Client: My target is a DUF3846 domain-containing protein from Mycobacteroides abscessus: MSVGISIPSDDKESLVVKNFHSLGDYQCAVGGYIEAIGLGHHGLGFFANEEAKLIGLRFNWRATTLWWLHQFPDRSNDVICGDVVLVGPADDRGATQSVPRSFRLLLLNSSTYAVEVSETEATGWQRARHEFADYFDACSWGLDFAWRQPTIKQIRVVAVT

My starting design is a 63-residue minibinder: MSKQERIRKILEKAFEKLVKEYNIPKEPISKFQAIRLYFYGSESDDEEELERRLREAFEEALA

Structure prediction before any mutation:
Amino acid sequence: MSVGISIPSDDKESLVVKNFHSLGDYQCAVGGYIEAIGLGHHGLGFFANEEAKLIGLRFNWRATTLWWLHQFPDRSNDVICGDVVLVGPADDRGATQSVPRSFRLLLLNSSTYAVEVSETEATGWQRARHEFADYFDACSWGLDFAWRQPTIKQIRVVAVT
Amino acid sequence: MSKQERIRKILEKAFEKLVKEYNIPKEPISKFQAIRLYFYGSESDDEEELERRLREAFEEALA
Repeated sequence: MSVGISIPSDDKESLVVKNFHSLGDYQCAVGGYIEAIGLGHHGLGFFANEEAKLIGLRFNWRATTLWWLHQFPDRSNDVICGDVVLVGPADDRGATQSVPRSFRLLLLNSSTYAVEVSETEATGWQRARHEFADYFDACSWGLDFAWRQPTIKQIRVVAVT
Repeated sequence: MSKQERIRKILEKAFEKLVKEYNIPKEPISKFQAIRLYFYGSESDDEEELERRLREAFEEALA
């Protein structure tokens, strides 16, 4: 059993925290056989429908912008379609782990979000002045901001306390 | 001005036009911003082609 976060492609639907007990639970959540998409940072990943683009599933802008945020500064020419499940890293045996509690709290506790950037690959985070009520709005704005700035090496979205 | 900067400016102009034309409300505008961001990776800076592709993606997202 692992705790995952369903991100529906219908953006009128909220994120849903769920317990997943089997491969069948993941397949049901995405509506087909799964494909794993690594986000890289903290070992987070998505399970998505492996045929999503072939069968014309809806563009999932929330999953896509989260994915792009974790790939920054790399620029993908690809998008994510259909419902996805955010999952944690695989353990040494390949078993999917829960999304880390800190990240679940970041996404699911309604709060104010800010974009932070760093011009180095080490530390030195600087917070942009603009604040957002929605996590994914912050992702979208942050990517647009950071991709215009060749000196920016890292980006993240944080809760404002 | 670099090719990437030209593409961004073309898409920003087209985006503002299409947001008004399709009356896109503020709440779902991030979906359409993500679509604009996707096209920043385009290889062509042809304004007519970029606007046409952006329009097609808007219509698909609204369907």

How does it sit?

Consultant: All structures and binding effects here are computed, not measured. The binder's second helix makes most of the contacts. It lies against the target's aromatic F59, W61, W68 and W147 and meets the charged D11, D137, D144 and R148. The first helix also reaches R148.

Client: What about K9E/K31E? Binder K9 has no steady contact, while K31 forms a salt bridge with target D11 and rests against W61.

Consultant: The modelled interface deteriorates sharply, leaving no reliable placement. Glutamate at 31 would probably repel D11, though K9E may contribute.

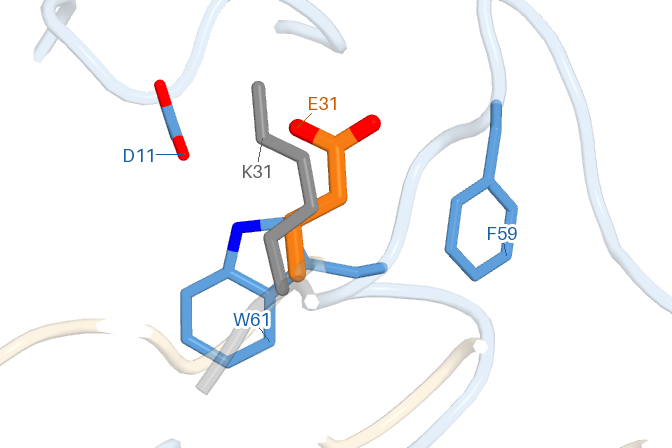
K31E overlaid on the earlier pose near target D11, F59 and W61, with the old side chain gray, the new one orange and target residues blue. These views use one predicted model apiece and draw its polar contacts as dashes; only those that persist from model to model count as bonds in the text.

Client: And S30P/Y38A? Binder S30 touches target W61 and hydrogen-bonds to D137; Y38 lies against W68, N77 and V79.

Consultant: The modelled interaction gets stronger, making this the baseline. P30 rests on D137 and its backbone hydrogen-bonds to S140, while A38 only grazes W68 and V79. Binder A34 shifts from F59 to W61, and Y40 loses its bond to D144. Proline may steady the start of the helix and alanine may let it settle differently, but their effects cannot be separated.

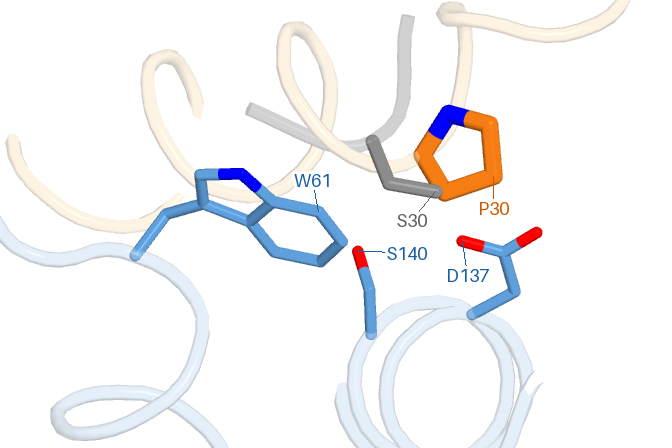
S30P with target W61, D137 and S140.

Client: What does R8S/L37H do? Binder R8 brushes target R148, and L37 sits against W68, D144 and W147.

Consultant: The pair is predicted to be harmless, with no gain, so the baseline stays. S8 has no lasting contact. H37 keeps both tryptophans and hydrogen-bonds to R75 and D144, and binder A38 meets F59. These added contacts don't explain the flat result.

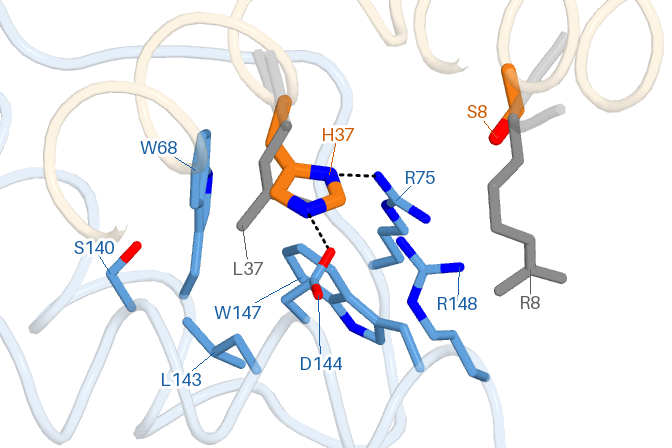
L37H and R8S with target W68, R75, D144, W147 and R148.

Client: Suppose it is E5K/L37H, where binder E5 has no regular target contact?

Consultant: That is expected to enhance affinity, and both substitutions carry forward. H37 lies against W68 and W147 and hydrogen-bonds to D144, and A38 again meets F59. Histidine's polar ring plausibly suits this mix of aromatic and charged neighbours. K5 makes no steady contact, however, so the credit remains uncertain.

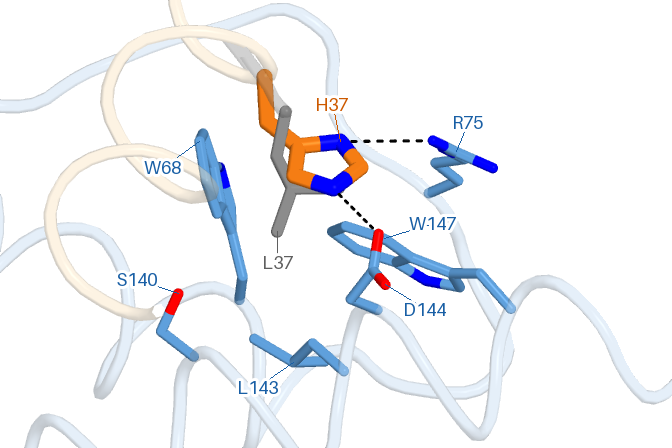
L37H with target W68, R75, D144 and W147.

Client: How about K31F/A38V? Binder K31 still meets target D11 and W61, and A38 rests on F59.

Consultant: The modelled interaction gets much weaker, with no dependable binding position. Phenylalanine cannot form the salt bridge, and branched valine may fit poorly beside F59. Either could be responsible.

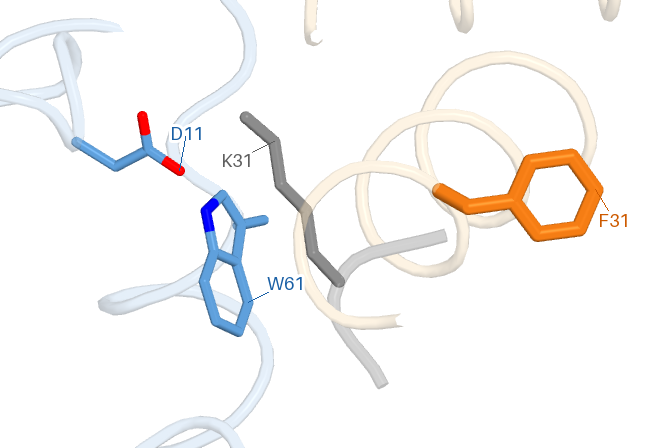
K31F overlaid on the earlier pose near target D11 and W61.

Client: And N23D/R36Q? Binder N23 is a loop residue without steady contacts; R36 pairs with target D144, close to the like-charged R148.

Consultant: This is predicted to be very harmful, and the binder's placement becomes uncertain. Glutamine may hold D144 less well, though the added negative charge at 23 could also matter.

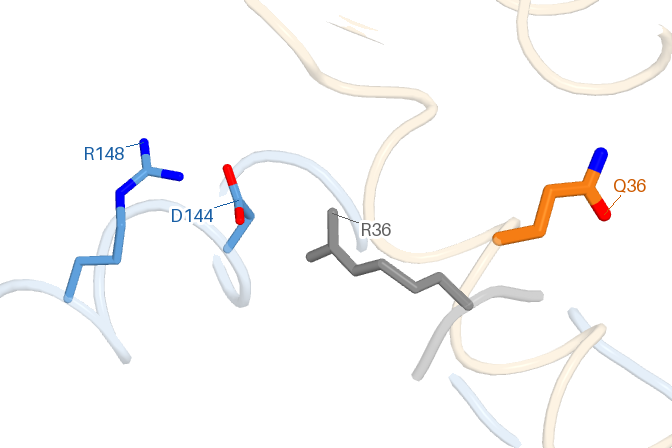
R36Q with target D144 and R148.

Client: What happens with P30R/Y40T? Binder P30 touches target D137 and W141 and bonds to S140 through its backbone; Y40 skims N77.

Consultant: The modelled interface deteriorates badly and the pose shifts. R30 keeps D137 and S140 but loses W141, and T40 has no stable partner. Binder Q33 loses its packing against D144, and A34 loses W61 and its backbone bond to S140. The pair seems to unseat the helix.

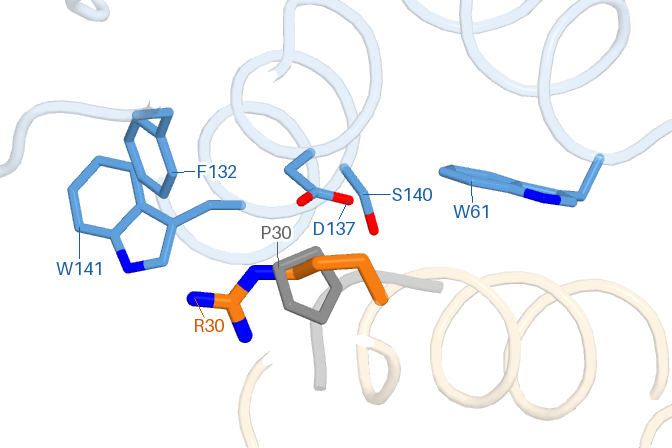
P30R with target W61, D137, S140 and W141.

Client: What about R36Y, replacing the binder arginine beside target D144 and R148?

Consultant: It is predicted to be helpful and joins the baseline. Y36 hydrogen-bonds to both, and binder Q33 gains a hydrogen bond to D144. A tyrosine hydroxyl can both donate and accept, which probably suits these oppositely charged neighbours.

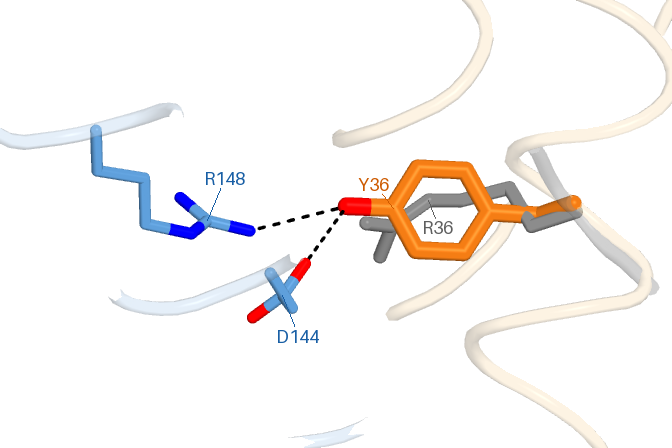
R36Y with target D144 and R148.

Client: And Q4L/A38N? Binder Q4 has only a glancing contact with target N77, and A38 sits on F59.

Consultant: Affinity is expected to fall steeply, and no trustworthy pose emerges. Polar asparagine may be a poor match for the F59 ring, but Q4L cannot be excluded.

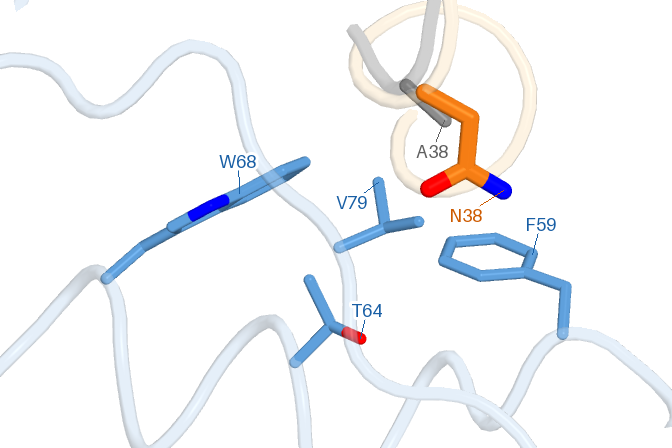
A38N overlaid on the earlier pose near target F59, W68 and V79.

Client: How does Q33A fare? Binder Q33 lies against target D144 and hydrogen-bonds to it.

Consultant: The modelled interaction gets far weaker. A33 just brushes S140 and no longer reaches D144. As this substitution stands alone, it suggests that glutamine's reach and amide group matter.

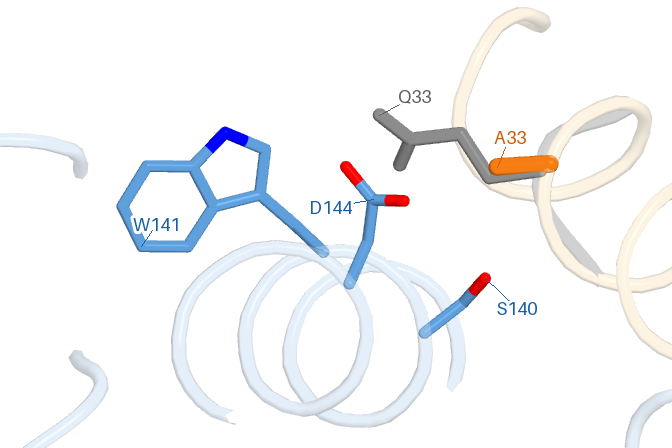
Q33A with target S140, W141 and D144.

Client: What of Y36K, given that binder Y36 bonds to target D144 and R148?

Consultant: It is predicted to be harmless, and the baseline keeps tyrosine. K36 forms a salt bridge with D144 but sits near R148, while binder E12 approaches the like-charged D144. The salt bridge may offset those costs. Arginine makes similar contacts yet trails tyrosine, a difference the contacts leave unexplained.

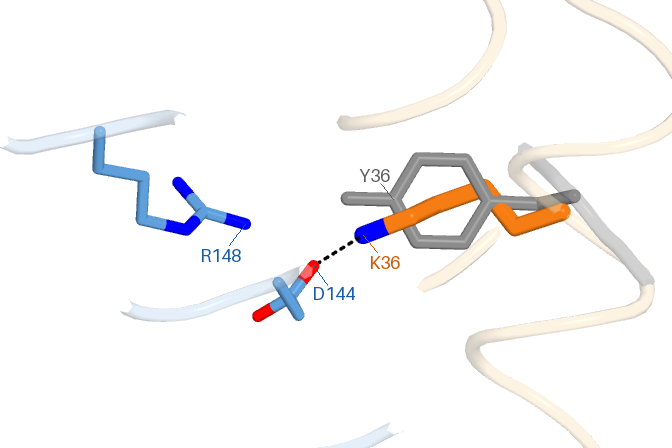
Y36K with target D144 and R148.

Client: And K31N, at the binder lysine touching target D11 and W61?

Consultant: This alone is expected to reduce affinity greatly, with no credible docking position. Short, neutral asparagine presumably supplies neither the charge for D11 nor the long carbon chain for W61. That reading also fits the glutamate and phenylalanine designs, which both lack the charge.

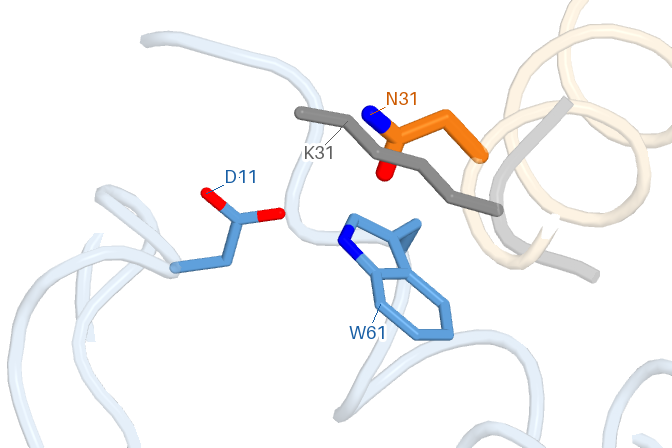
K31N overlaid on the earlier pose near target D11 and W61.

Client: What does A38F/Y40R do? Binder A38 contacts target F59, and Y40 now leans on R75.

Consultant: The modelled interface deteriorates severely, and the pose is unresolved. Arginine could repel R75, and phenylalanine could crowd the present arrangement. Bulk alone is a doubtful explanation, since the starting design accommodates tyrosine at 38.

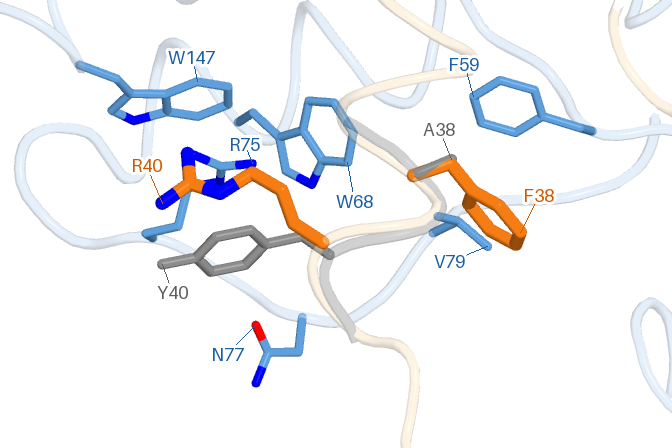
A38F and Y40R overlaid on the earlier pose near target F59, W68, R75 and V79.

Client: And I35Y/H37V? Binder I35 grazes target F59; H37 touches W68 and W147 and now hydrogen-bonds to both R75 and D144.

Consultant: Together they are predicted to be highly harmful, leaving the binding position in doubt. Valine cannot make those hydrogen bonds and, being shorter than histidine or leucine, may miss the tryptophans. The larger Y35 could also interfere.

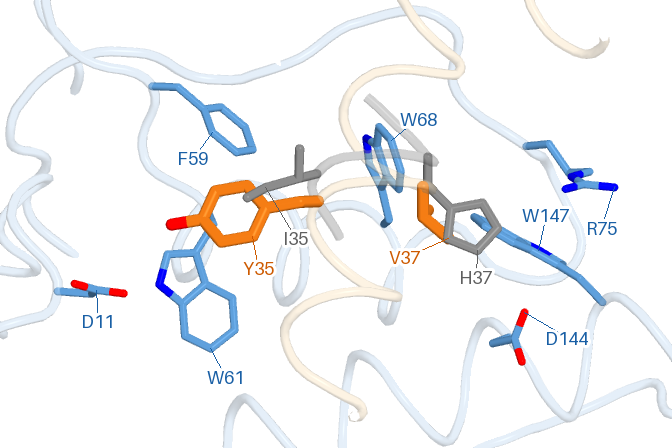
H37V and I35Y near target F59, W68, R75, D144 and W147.

Client: How about Q33N/A38I, changing the binder's contacts with target D144 and F59?

Consultant: The modelled interaction gets much weaker, without a convincing pose. Asparagine keeps the amide but may fall short of D144, while branched isoleucine may sit awkwardly in the helix against F59.

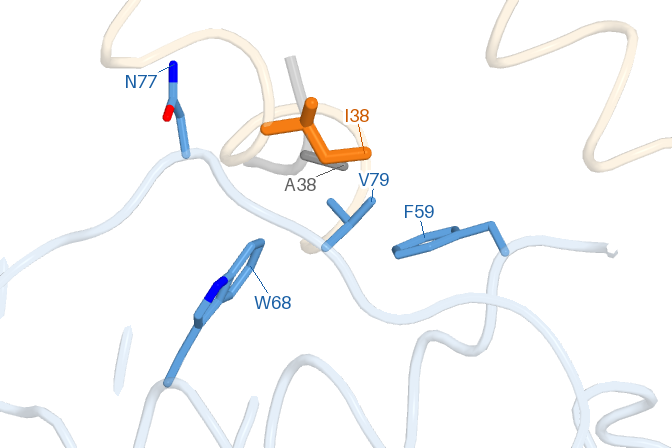
A38I with target F59, W68, N77 and V79.

Client: And P30A? Binder P30 still contacts target D137, S140 and W141.

Consultant: It is predicted to be very harmful. A30 retains D137 and the backbone bond to S140 but, like arginine, loses W141. Proline's ring probably supplies both that packing and useful rigidity.

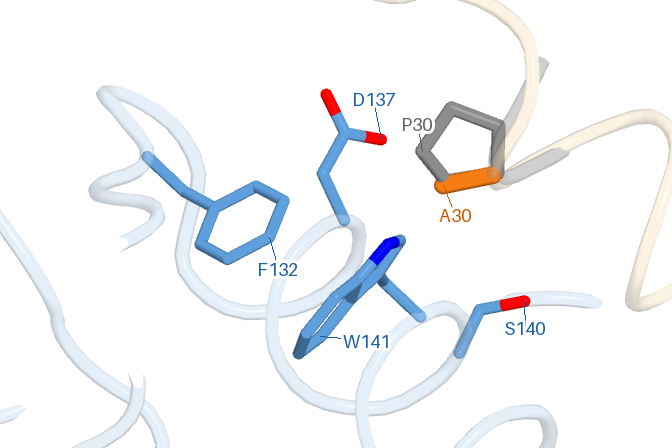
P30A with target D137, S140 and W141.

Client: What about Q33Y/A38V, again at the binder residues meeting target D144 and F59?

Consultant: The modelled interface deteriorates heavily, and the binder cannot be placed with confidence. Tyrosine may be too bulky to reproduce glutamine's bond, and valine may again fit poorly. Neither is isolated.

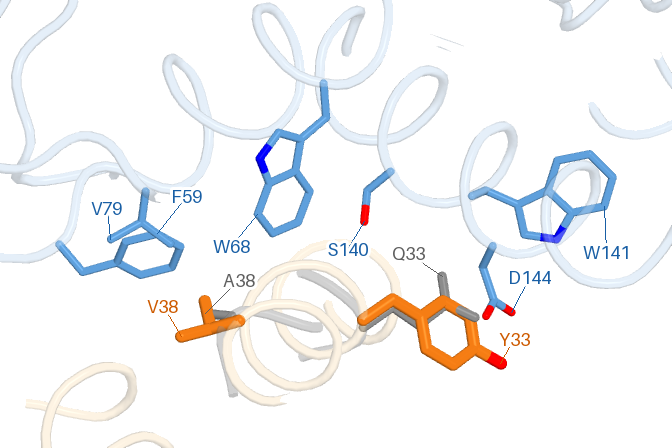
Q33Y and A38V near target F59, W68, S140 and D144.

Client: Which design comes out best?

Consultant: The one carrying E5K/S30P/R36Y/L37H/Y38A. Its modelled interface is confidently placed and greatly improved over the start. Its sequence is: MSKQKRIRKILEKAFEKLVKEYNIPKEPIPKFQAIYHAFYGSESDDEEELERRLREAFEEALA

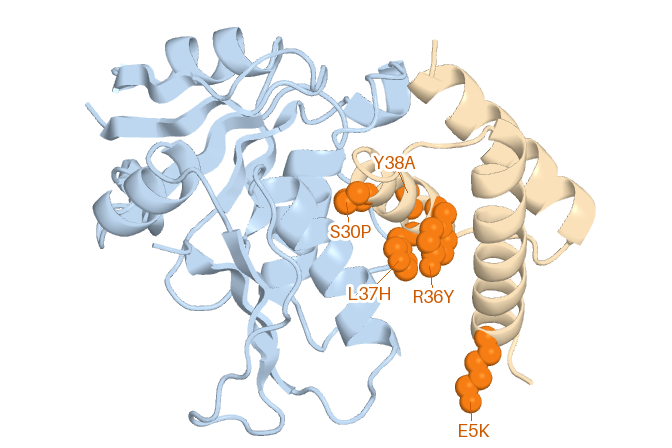
The final complex, with the target pale blue, the binder pale orange and side chains that differ from the start as orange spheres.

Client: So what does this target want from a binder?

Consultant: The predictions favor a helix presenting proline at 30 against target D137 and W141, lysine at 31 for D11 and W61, and glutamine at 33 for D144. Single substitutions support all three. At 36 they favor tyrosine linking D144 and R148, with lysine comparable.

Less directly, they favor alanine at 34 and 38 against W61 and F59, histidine at 37 among W68, W147, R75 and D144, and tyrosine at 40 beside R75. They argue against replacing the proline, removing the charge at 31 or shortening 33. Enlarging A38 also looks risky, although every such design carries another substitution.